The target was a TfoX/Sxy family protein from Pseudomonadota, and the sequence used may represent a single domain of it. Its site lay mainly on strands and their connecting loops, where exposed aromatic side chains were bordered by basic ones, with a further patch on a helix near the C-terminus.

Target sequence: MANSLAGEVAYTLRGLGDVEVRRFFAGSSLRLGGVQFAFVMKGVLYLRVNDLTRGKFEDAGCKPFSYAGGDRKMTVASYYEAPADVMEDPSMLRRWVRDAHRAAIQAKSAGRRGWQRRAKRT

Starting minibinder, 83 residues: EEREDELDILAYILANHLDVFRDILRARYGGDDDDEPFDIEEDDEDNREIIRIAAEIIQDITEDELDDLVDIFEGDDFRVERE

Here is the predicted structure of the unmutated complex.
Amino acid sequence: MANSLAGEVAYTLRGLGDVEVRRFFAGSSLRLGGVQFAFVMKGVLYLRVNDLTRGKFEDAGCKPFSYAGGDRKMTVASYYEAPADVMEDPSMLRRWVRDAHRAAIQAKSAGRRGWQRRAKRT
Amino acid sequence: EEREDELDILAYILANHLDVFRDILRARYGGDDDDEPFDIEEDDEDNREIIRIAAEIIQDITEDELDDLVDIFEGDDFRVERE
Repeated sequence: MANSLAGEVAYTLRGLGDVEVRRFFAGSSLRLGGVQFAFVMKGVLYLRVNDLTRGKFEDAGCKPFSYAGGDRKMTVASYYEAPADVMEDPSMLRRWVRDAHRAAIQAKSAGRRGWQRRAKRT
Repeated sequence: EEREDELDILAYILANHLDVFRDILRARYGGDDDDEPFDIEEDDEDNREIIRIAAEIIQDITEDELDDLVDIFEGDDFRVERE
């Protein structure tokens, strides 16, 4: 039923565990074990990175997610385009997704989401 | 007619109006009393309008979308630049 990039990626990743695809604005979010590790926007898969993994994306010529509206541009350096050769090789995609998922878990452990919990408590 | 502009609006508010973004989140999560219309204290009419649109976006998205939004636009990994 899913004939989208996110659906195809989730199918390729099904052996890693419970991979979920959720609506995310005009695209899709991908979660593993309830933790977002990727999203798809405008037909491009973006994978979560951290300072240890970002370099390999940049070496592959991949760009961080950016979003432009009017005279402002937002750059999100925690998510980068997946390289085309990774997208074409399921074994590579699974390995890169494991790295992305680890980066996402590490971000949660560092407490970078504390302001969300404070807003909810008041 | 795409929802792509919604991300731009929310990121703008996050980068430029953090206190307002916190208030919008508080209203969505049911703050002190629930369904009060979000009231905007801002002199610039264009700023009032974009804040109102951001509040509507935050009210209409799912909890999963909200969690994913927060994950993407965390602290030091997020930058806003003029072109």

In the starting design, binder helices 1 and 4 gathered around target Phe24 and Phe25, and acidic residues of helix 4 formed salt bridges with target Arg22, Arg31 and Arg48. Binder helix 2 reached target Trp115, while the binder's C-terminal strand and flanking residues paired with the target backbone from Asp71 to Ala77.

All structures and binding outcomes described here were computational predictions, not measurements. Each candidate was compared with the parent sequence, meaning the best design at that point, and all changes were made in the binder.

## Candidate 1: D67R

Binder Asp67, in helix 4, formed a hydrogen bond with target Gln116. With arginine in its place, the candidate ranked worse than the starting design and was dropped. No reliable pose emerged, but the change may have cost that bond while bringing positive charge near target Arg31 and Arg113.

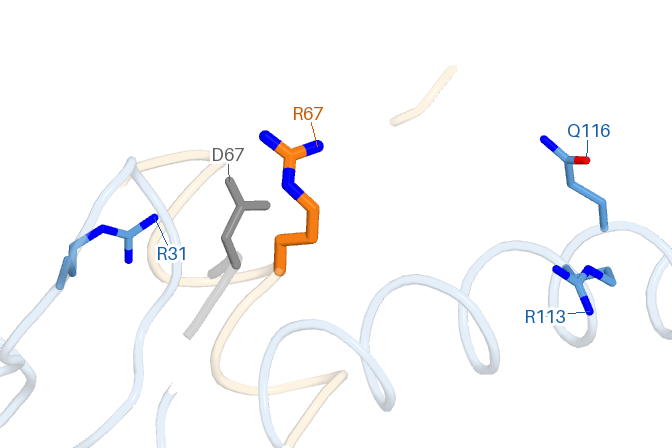
D67R, with the old side chain in gray, the new one in orange, and target Arg31, Arg113 and Gln116 in blue. Here and below, any dashes link polar atoms that lie close in one sampled model; some don't hold up in repeat predictions, and the text doesn't count them.

## Candidate 2: D76E

Binder Asp76, in the loop after helix 4, had no persistent contact with the target. Lengthening it to glutamate gave a candidate that scored below the parent sequence. The complex could not be modelled with confidence, and the contacts offered no explanation for the cost of so conservative a change.

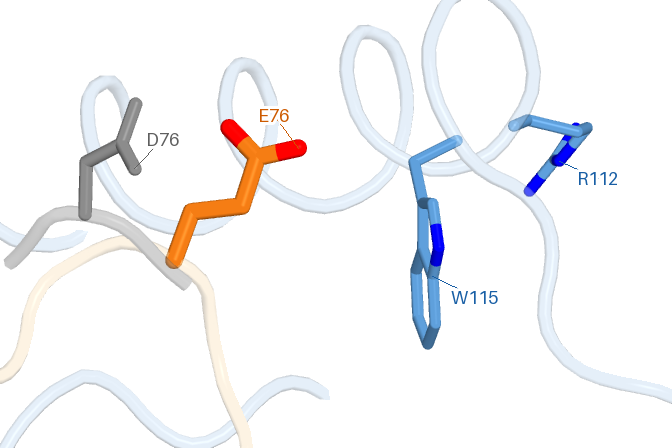
D76E, shown with target Arg112 and Trp115.

## Candidate 3: N16D

N16D placed a negative charge in helix 1, where binder Asn16 only grazed target Arg72. It ranked worse, and asparagine was retained. Although aspartate could in principle pair with that arginine, the binder's placement was too uncertain to show such a bridge or to suggest a cause.

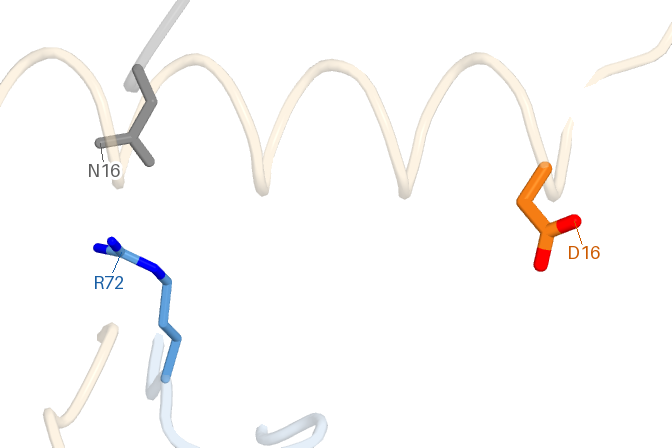
N16D beside target Arg72, with the variant laid onto the earlier design's pose.

## Candidate 4: L7F

Binder Leu7, in helix 1, lay against target Phe24, Phe25, Met41 and Tyr67. The phenylalanine variant ranked far better and became the parent sequence. Its ring kept the contacts with target Phe24, Phe25 and Met41, and met Phe65 instead of Tyr67. The larger, flat side chain probably filled this aromatic hollow more completely than leucine had.

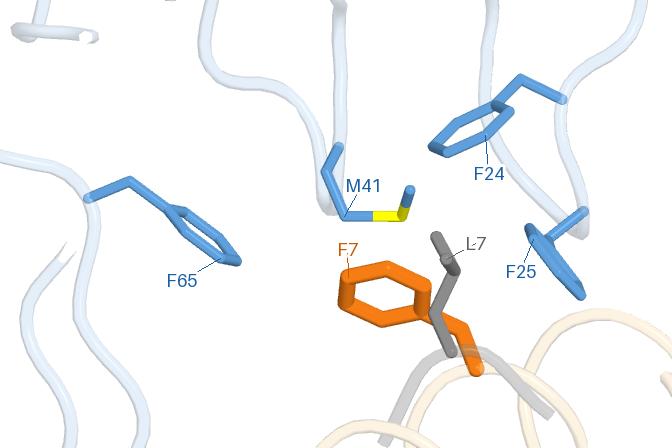
L7F among target Phe24, Phe25, Met41 and Phe65, with the old binder laid onto the new pose.

## Candidate 5: E4N

Binder Glu4, near the start of helix 1, rested on target Ala26. The shorter, neutral asparagine scored below the parent sequence and was not kept. It still touched target Ala26, and contacts appeared elsewhere, including binder Arg22 with target Trp115. These did not explain the result, though losing negative charge near target Lys42 may have mattered.

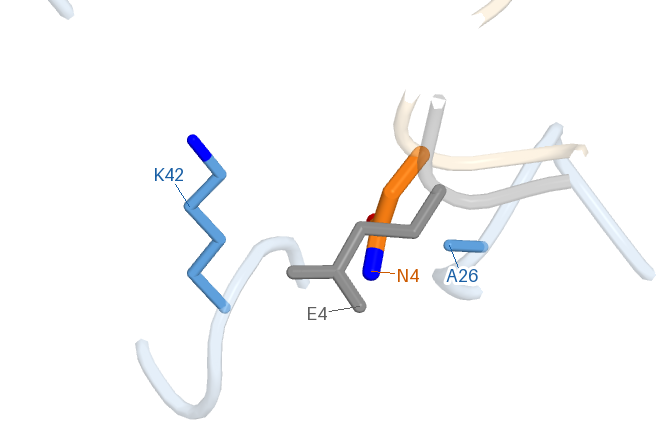
E4N, shown with target Ala26 and Lys42.

## Candidate 6: V80I/E83Q

Binder Val80, in the strand, contacted target Arg72 and Met74, while the terminal Glu83 touched target Lys73 and shared a backbone hydrogen bond with target Asp71. Together, V80I/E83Q scored above the parent sequence, and both changes were carried forward.

Binder Ile80 kept the same partners as valine. Binder Gln83 preserved the earlier contacts, added packing against target Asp71 and Arg72, and hydrogen-bonded to the backbone of the latter. A better-secured strand end may have outweighed losses nearby, including the salt bridge from binder Asp77 to target Arg54, but neither change was tested alone.

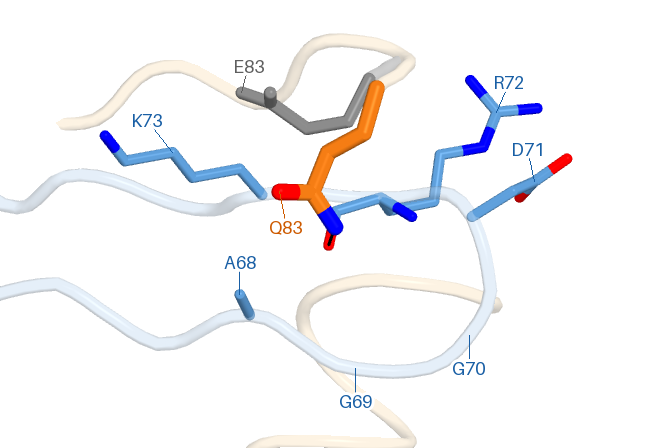
E83Q beside the target segment from Ala68 to Lys73.

## Candidate 7: D8Y

In the parent sequence, Asp8 of binder helix 1 formed a salt bridge with target Lys42. Tyrosine at this position ranked far worse and was discarded. The ring lay against target Tyr67 and Gly69 and hydrogen-bonded to the glycine backbone, while binder Leu14 lost contact with target Met74. The new packing apparently could not make up for the missing charge pair and the disturbance elsewhere.

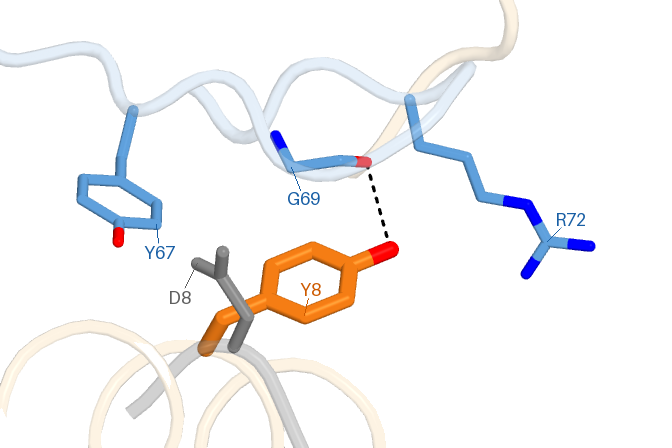
D8Y with target Tyr67, Gly69 and Arg72, the old binder overlaid on the new pose.

## Candidate 8: D76E/D77K

Both changes fell in the loop before the binder's strand, where Asp76 had no regular partner and Asp77 touched target Ser78 and made a backbone hydrogen bond with target Ala77. The pair scored far below the parent sequence, which was retained.

The binder shifted, with its Glu76 engaging target Ala77 and Ser78 and its Lys77 making no lasting contact. Charge reversal near target Arg54 may have unsettled the entry to the strand, although D76E had also been unfavorable alone.

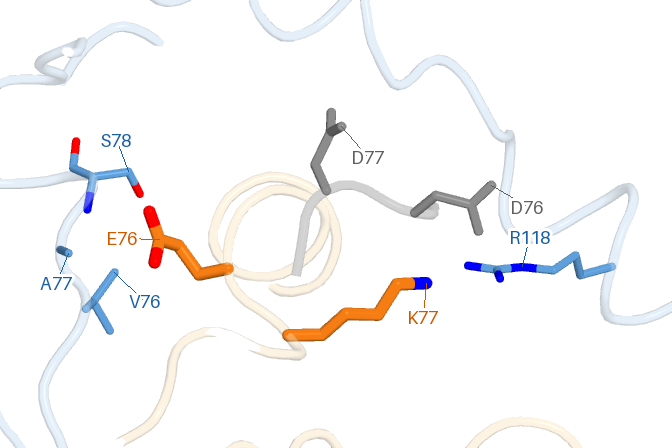
D76E/D77K with target Val76, Ala77, Ser78 and Arg118, the old binder overlaid on the new pose.

## Candidate 9: R28Y

Binder Arg28, in helix 2, made no consistent contact with the target. Replacing it with tyrosine produced a candidate that ranked far worse and was set aside. No dependable pose was obtained. An effect on the binder's own fold was possible, but the interface contacts gave no reason.

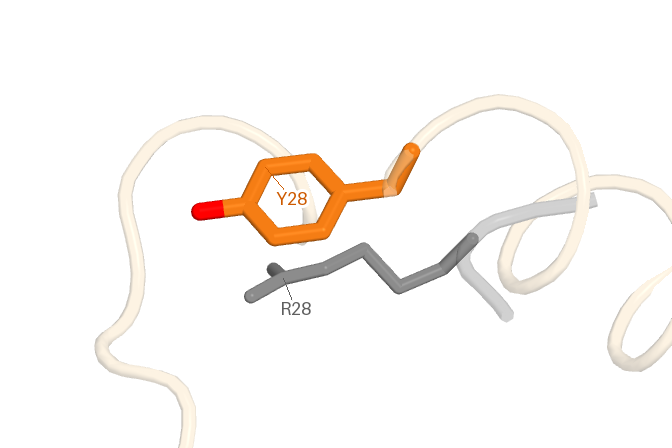
R28Y, with no target residue close enough to be drawn.

## Candidate 10: F78L

Binder Phe78, at the start of the strand, was by now resting against target Val76. Leucine ranked better here, and F78L joined the parent sequence. The new side chain contacted target Met74, and neighboring binder Asp77 regained its salt bridge with target Arg54 and its packing on target Ala77. A smaller hydrophobic residue probably let the junction of loop and strand settle more closely.

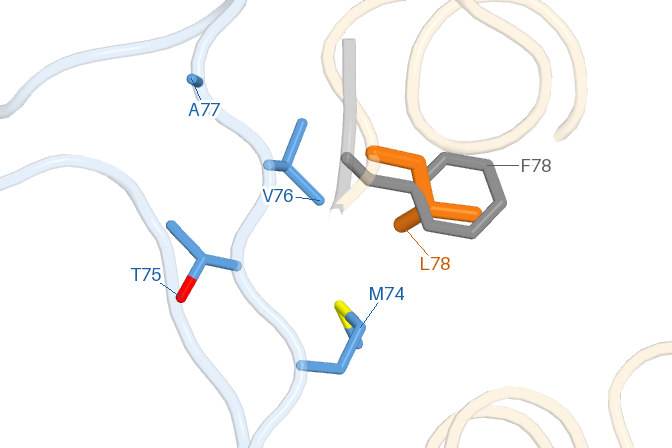
F78L beside target Met74, Thr75, Val76 and Ala77.

## Candidate 11: L25D

L25D introduced a charge into helix 2, where binder Leu25 lay against target Trp115. The candidate scored far below the parent sequence, so leucine stayed. Aspartate still touched the tryptophan, but binder Asp8 lost its bridge to target Lys42, and binder Tyr12 left target Tyr67 and Gly69. A carboxylate was probably a poor match for the indole face, with effects that spread to helix 1.

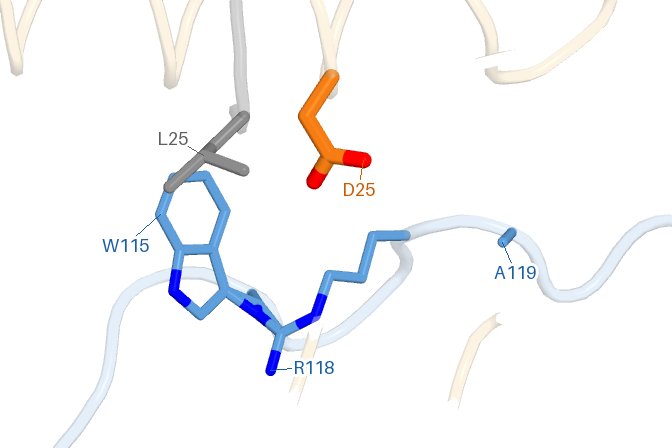
L25D with target Trp115, Arg118 and Ala119, the old binder laid onto the new pose.

## Candidate 12: D77V

Binder Asp77 formed a salt bridge with target Arg54, shared a backbone hydrogen bond with target Ala77, and touched both that residue and target Ser78. With valine in this loop position, the design ranked far worse and was rejected. Valine found no stable partner, and the binder moved on the target. As in candidate 8, the shift suggested that aspartate helped to hold the strand in place.

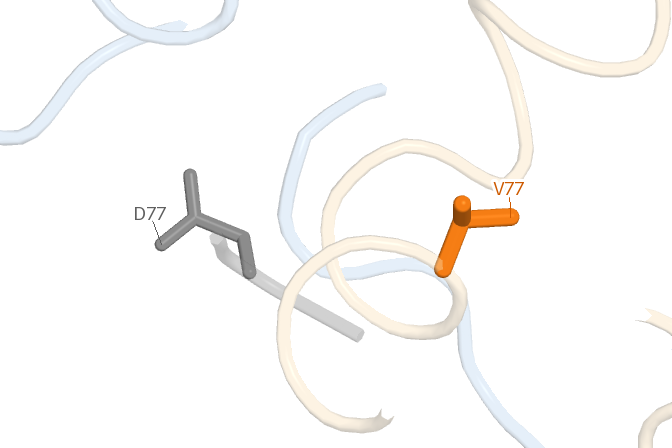
D77V, with the old binder laid onto the new pose and no target residue near enough to draw.

## Candidate 13: L78Q

Binder Leu78, the strand residue contacting target Met74, was changed to glutamine. This scored far below the parent sequence, and leucine was kept. Glutamine lay against target Ala77 instead, the pose shifted, and helix 1 lost contacts, including its bridge to target Lys42. Taken with F78L, the result suggested a preference for a nonpolar side chain of moderate size.

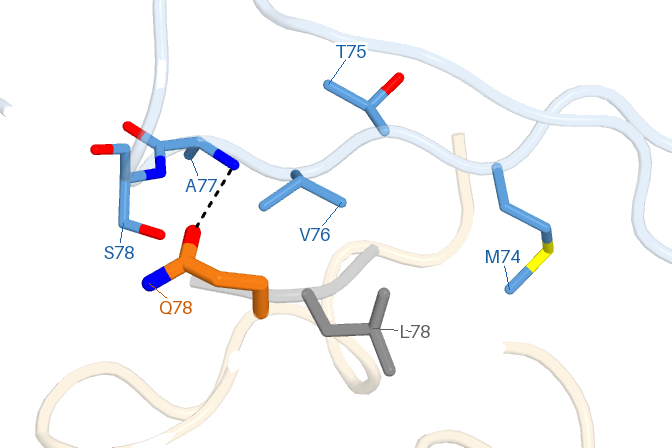
L78Q beside the target segment from Met74 to Ser78.

## Candidate 14: L69M/R79S

Binder Leu69, in helix 4, touched target Phe24 and Phe25, and binder Arg79, in the strand, paired through its backbone with target Thr75. The double change ranked far worse, and neither part was adopted.

Both new residues kept those contacts, but binder Phe7 lost target Phe24, and binder Tyr12 and Ala15 lost target Tyr67. Methionine may have disturbed the packing beside helix 1, or serine may have supported the strand less well; the two effects could not be separated.

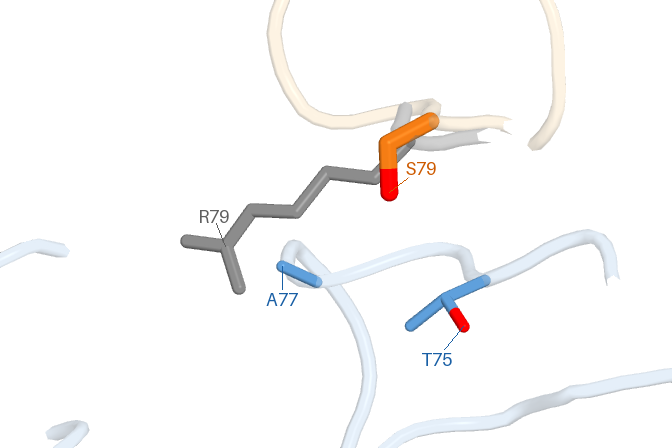
R79S, shown with target Thr75 and Ala77.

## Candidate 15: D8W/L14W

Tryptophan replaced two residues of binder helix 1: Asp8, which bridged to target Lys42, and Leu14, which contacted target Met74. The result scored far below the parent sequence and was not carried forward.

Binder Trp8 spread across target Phe65, Ser66, Tyr67, Met74 and Val76, whereas binder Trp14 had no sustained contact and binder Phe7 lost target Met41. The added bulk may have unseated the helix. Blame could not be assigned to either change, though D8Y had likewise traded the salt bridge for aromatic packing.

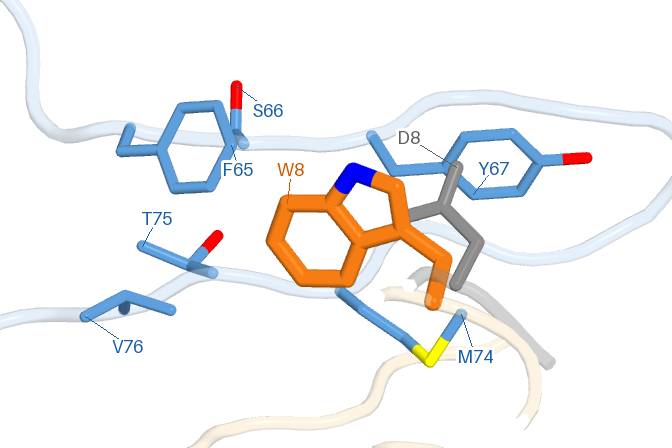
D8W with target Phe65, Ser66, Tyr67 and Met74 to Val76, the old binder overlaid on the new pose.

## Candidate 16: R3N

Binder Arg3, in helix 1, lay on target Phe25 and Ala26, close to the like charge of target Arg23. Asparagine ranked far worse, leaving the parent sequence unchanged. The variant could not be placed reliably. Packing by the long arginine side chain may have been worth more than relief from the repulsion.

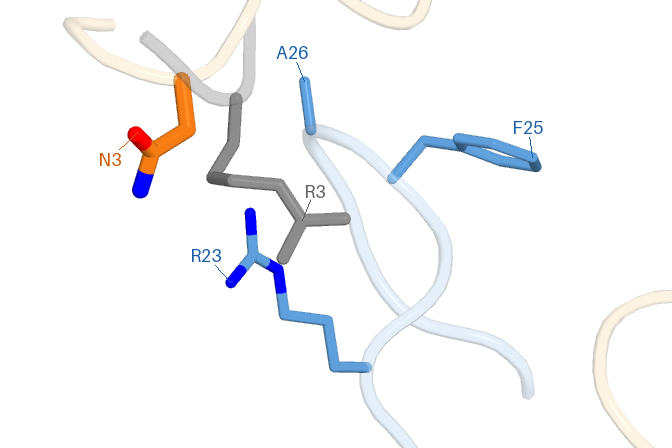
R3N, shown with target Arg23, Phe25 and Ala26.

## Candidate 17: Y12A

Y12A removed a ring from binder helix 1 that had contacted target Tyr67 and Gly69. The candidate scored far below the parent sequence and was dropped. Alanine scarcely reached target Tyr67, binder Ala15 lost its contact with that residue, and binder Asn16 parted from target Arg72. The tyrosine probably helped to seat this stretch of helix against the target.

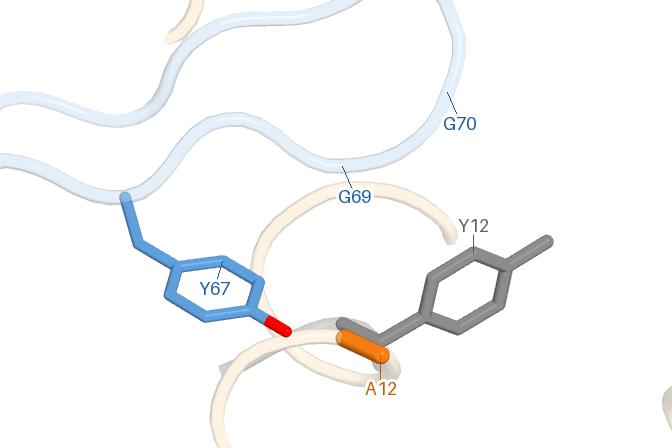
Y12A beside target Tyr67, Gly69 and Gly70.

## Candidate 18: A11L

Binder Ala11, one turn along helix 1 from Phe7, touched target Tyr67. Enlarging it to leucine gave a design that ranked better and became the parent sequence. Leucine kept that contact and also reached target Phe65, probably extending the hydrophobic cluster around binder Phe7. This appeared to outweigh losses elsewhere, including the contact of binder Tyr12 with target Tyr67.

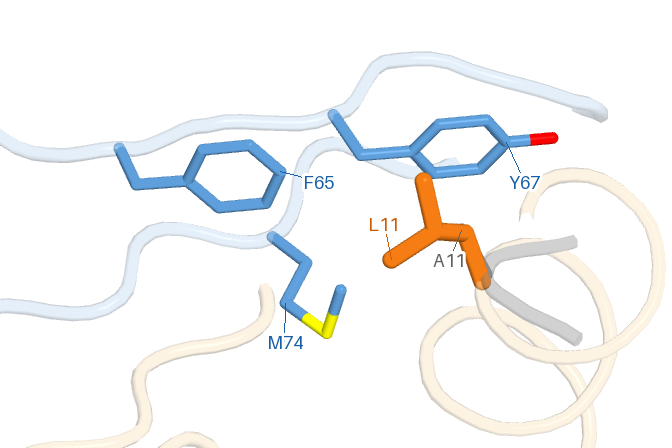
A11L among target Phe65, Tyr67 and Met74.

## Candidate 19: L25D

L25D was tried again, now alongside A11L, with binder Leu25 still resting on target Trp115. It ranked far worse than the parent sequence and was not kept. This time aspartate hydrogen-bonded to the tryptophan as well as touching it, but binder helix 1 lost contacts with target Met74, Tyr67 and Gly69. In both backgrounds, the position appeared to need hydrophobic packing, for which a polar bond was no substitute.

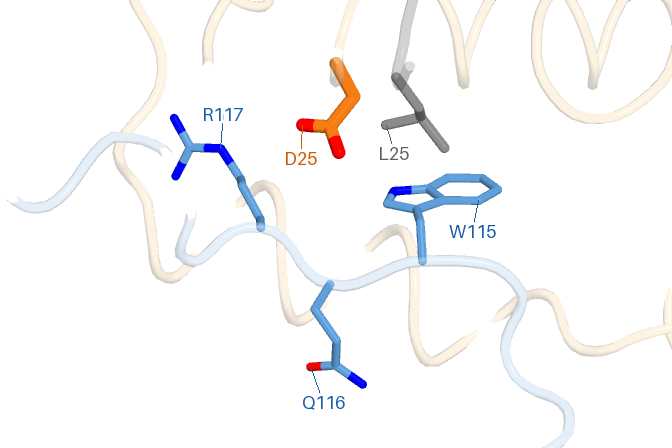
L25D, shown with target Trp115, Gln116 and Arg117.

## The final design and the target's preferences

The best design was candidate 18, which carried L7F/A11L/F78L/V80I/E83Q. It ranked far better than the starting design, and its interface was predicted with confidence.

Final sequence: EEREDEFDILLYILANHLDVFRDILRARYGGDDDDEPFDIEEDDEDNREIIRIAAEIIQDITEDELDDLVDIFEGDDLRIERQ

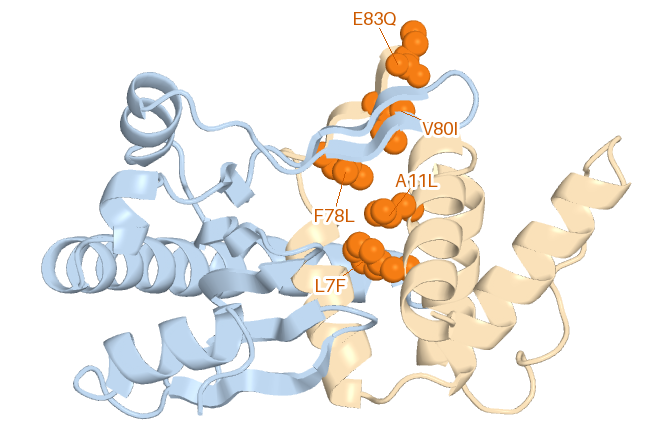
The whole final complex, with the target in pale blue, the binder in pale orange and side chains that differ from the start as orange spheres.

The predictions favored hydrophobic cover over target Phe24, Phe25, Met41, Phe65 and Tyr67, supplied by an aromatic ring at binder position 7 and leucine at 11, with Arg3 and Tyr12 retained on either side. Binder Leu69, Ile72 and Phe73 completed this surface, and binder Asp64, Asp68 and Asp71 met the bordering target arginines, although none of these was changed on its own. Along the target strand, the predictions favored backbone pairing, with leucine at binder position 78 against target Met74 and the jointly introduced binder Ile80 and Gln83 beyond it. They also favored aspartate at binder positions 8 and 77, facing target Lys42 and Arg54, and leucine at 25 against target Trp115.

The changes to avoid, by the same predictions, were those that removed acidic residues at binder positions 4, 8, 67 or 77, put polar side chains at 25 or 78, or shortened those at 3 or 12. Even binder positions 28 and 76, which lacked lasting contacts, did not tolerate the changes tried. Added bulk was favored where an already hydrophobic residue could reach further into the target's aromatic patch while the surrounding salt bridges stayed intact.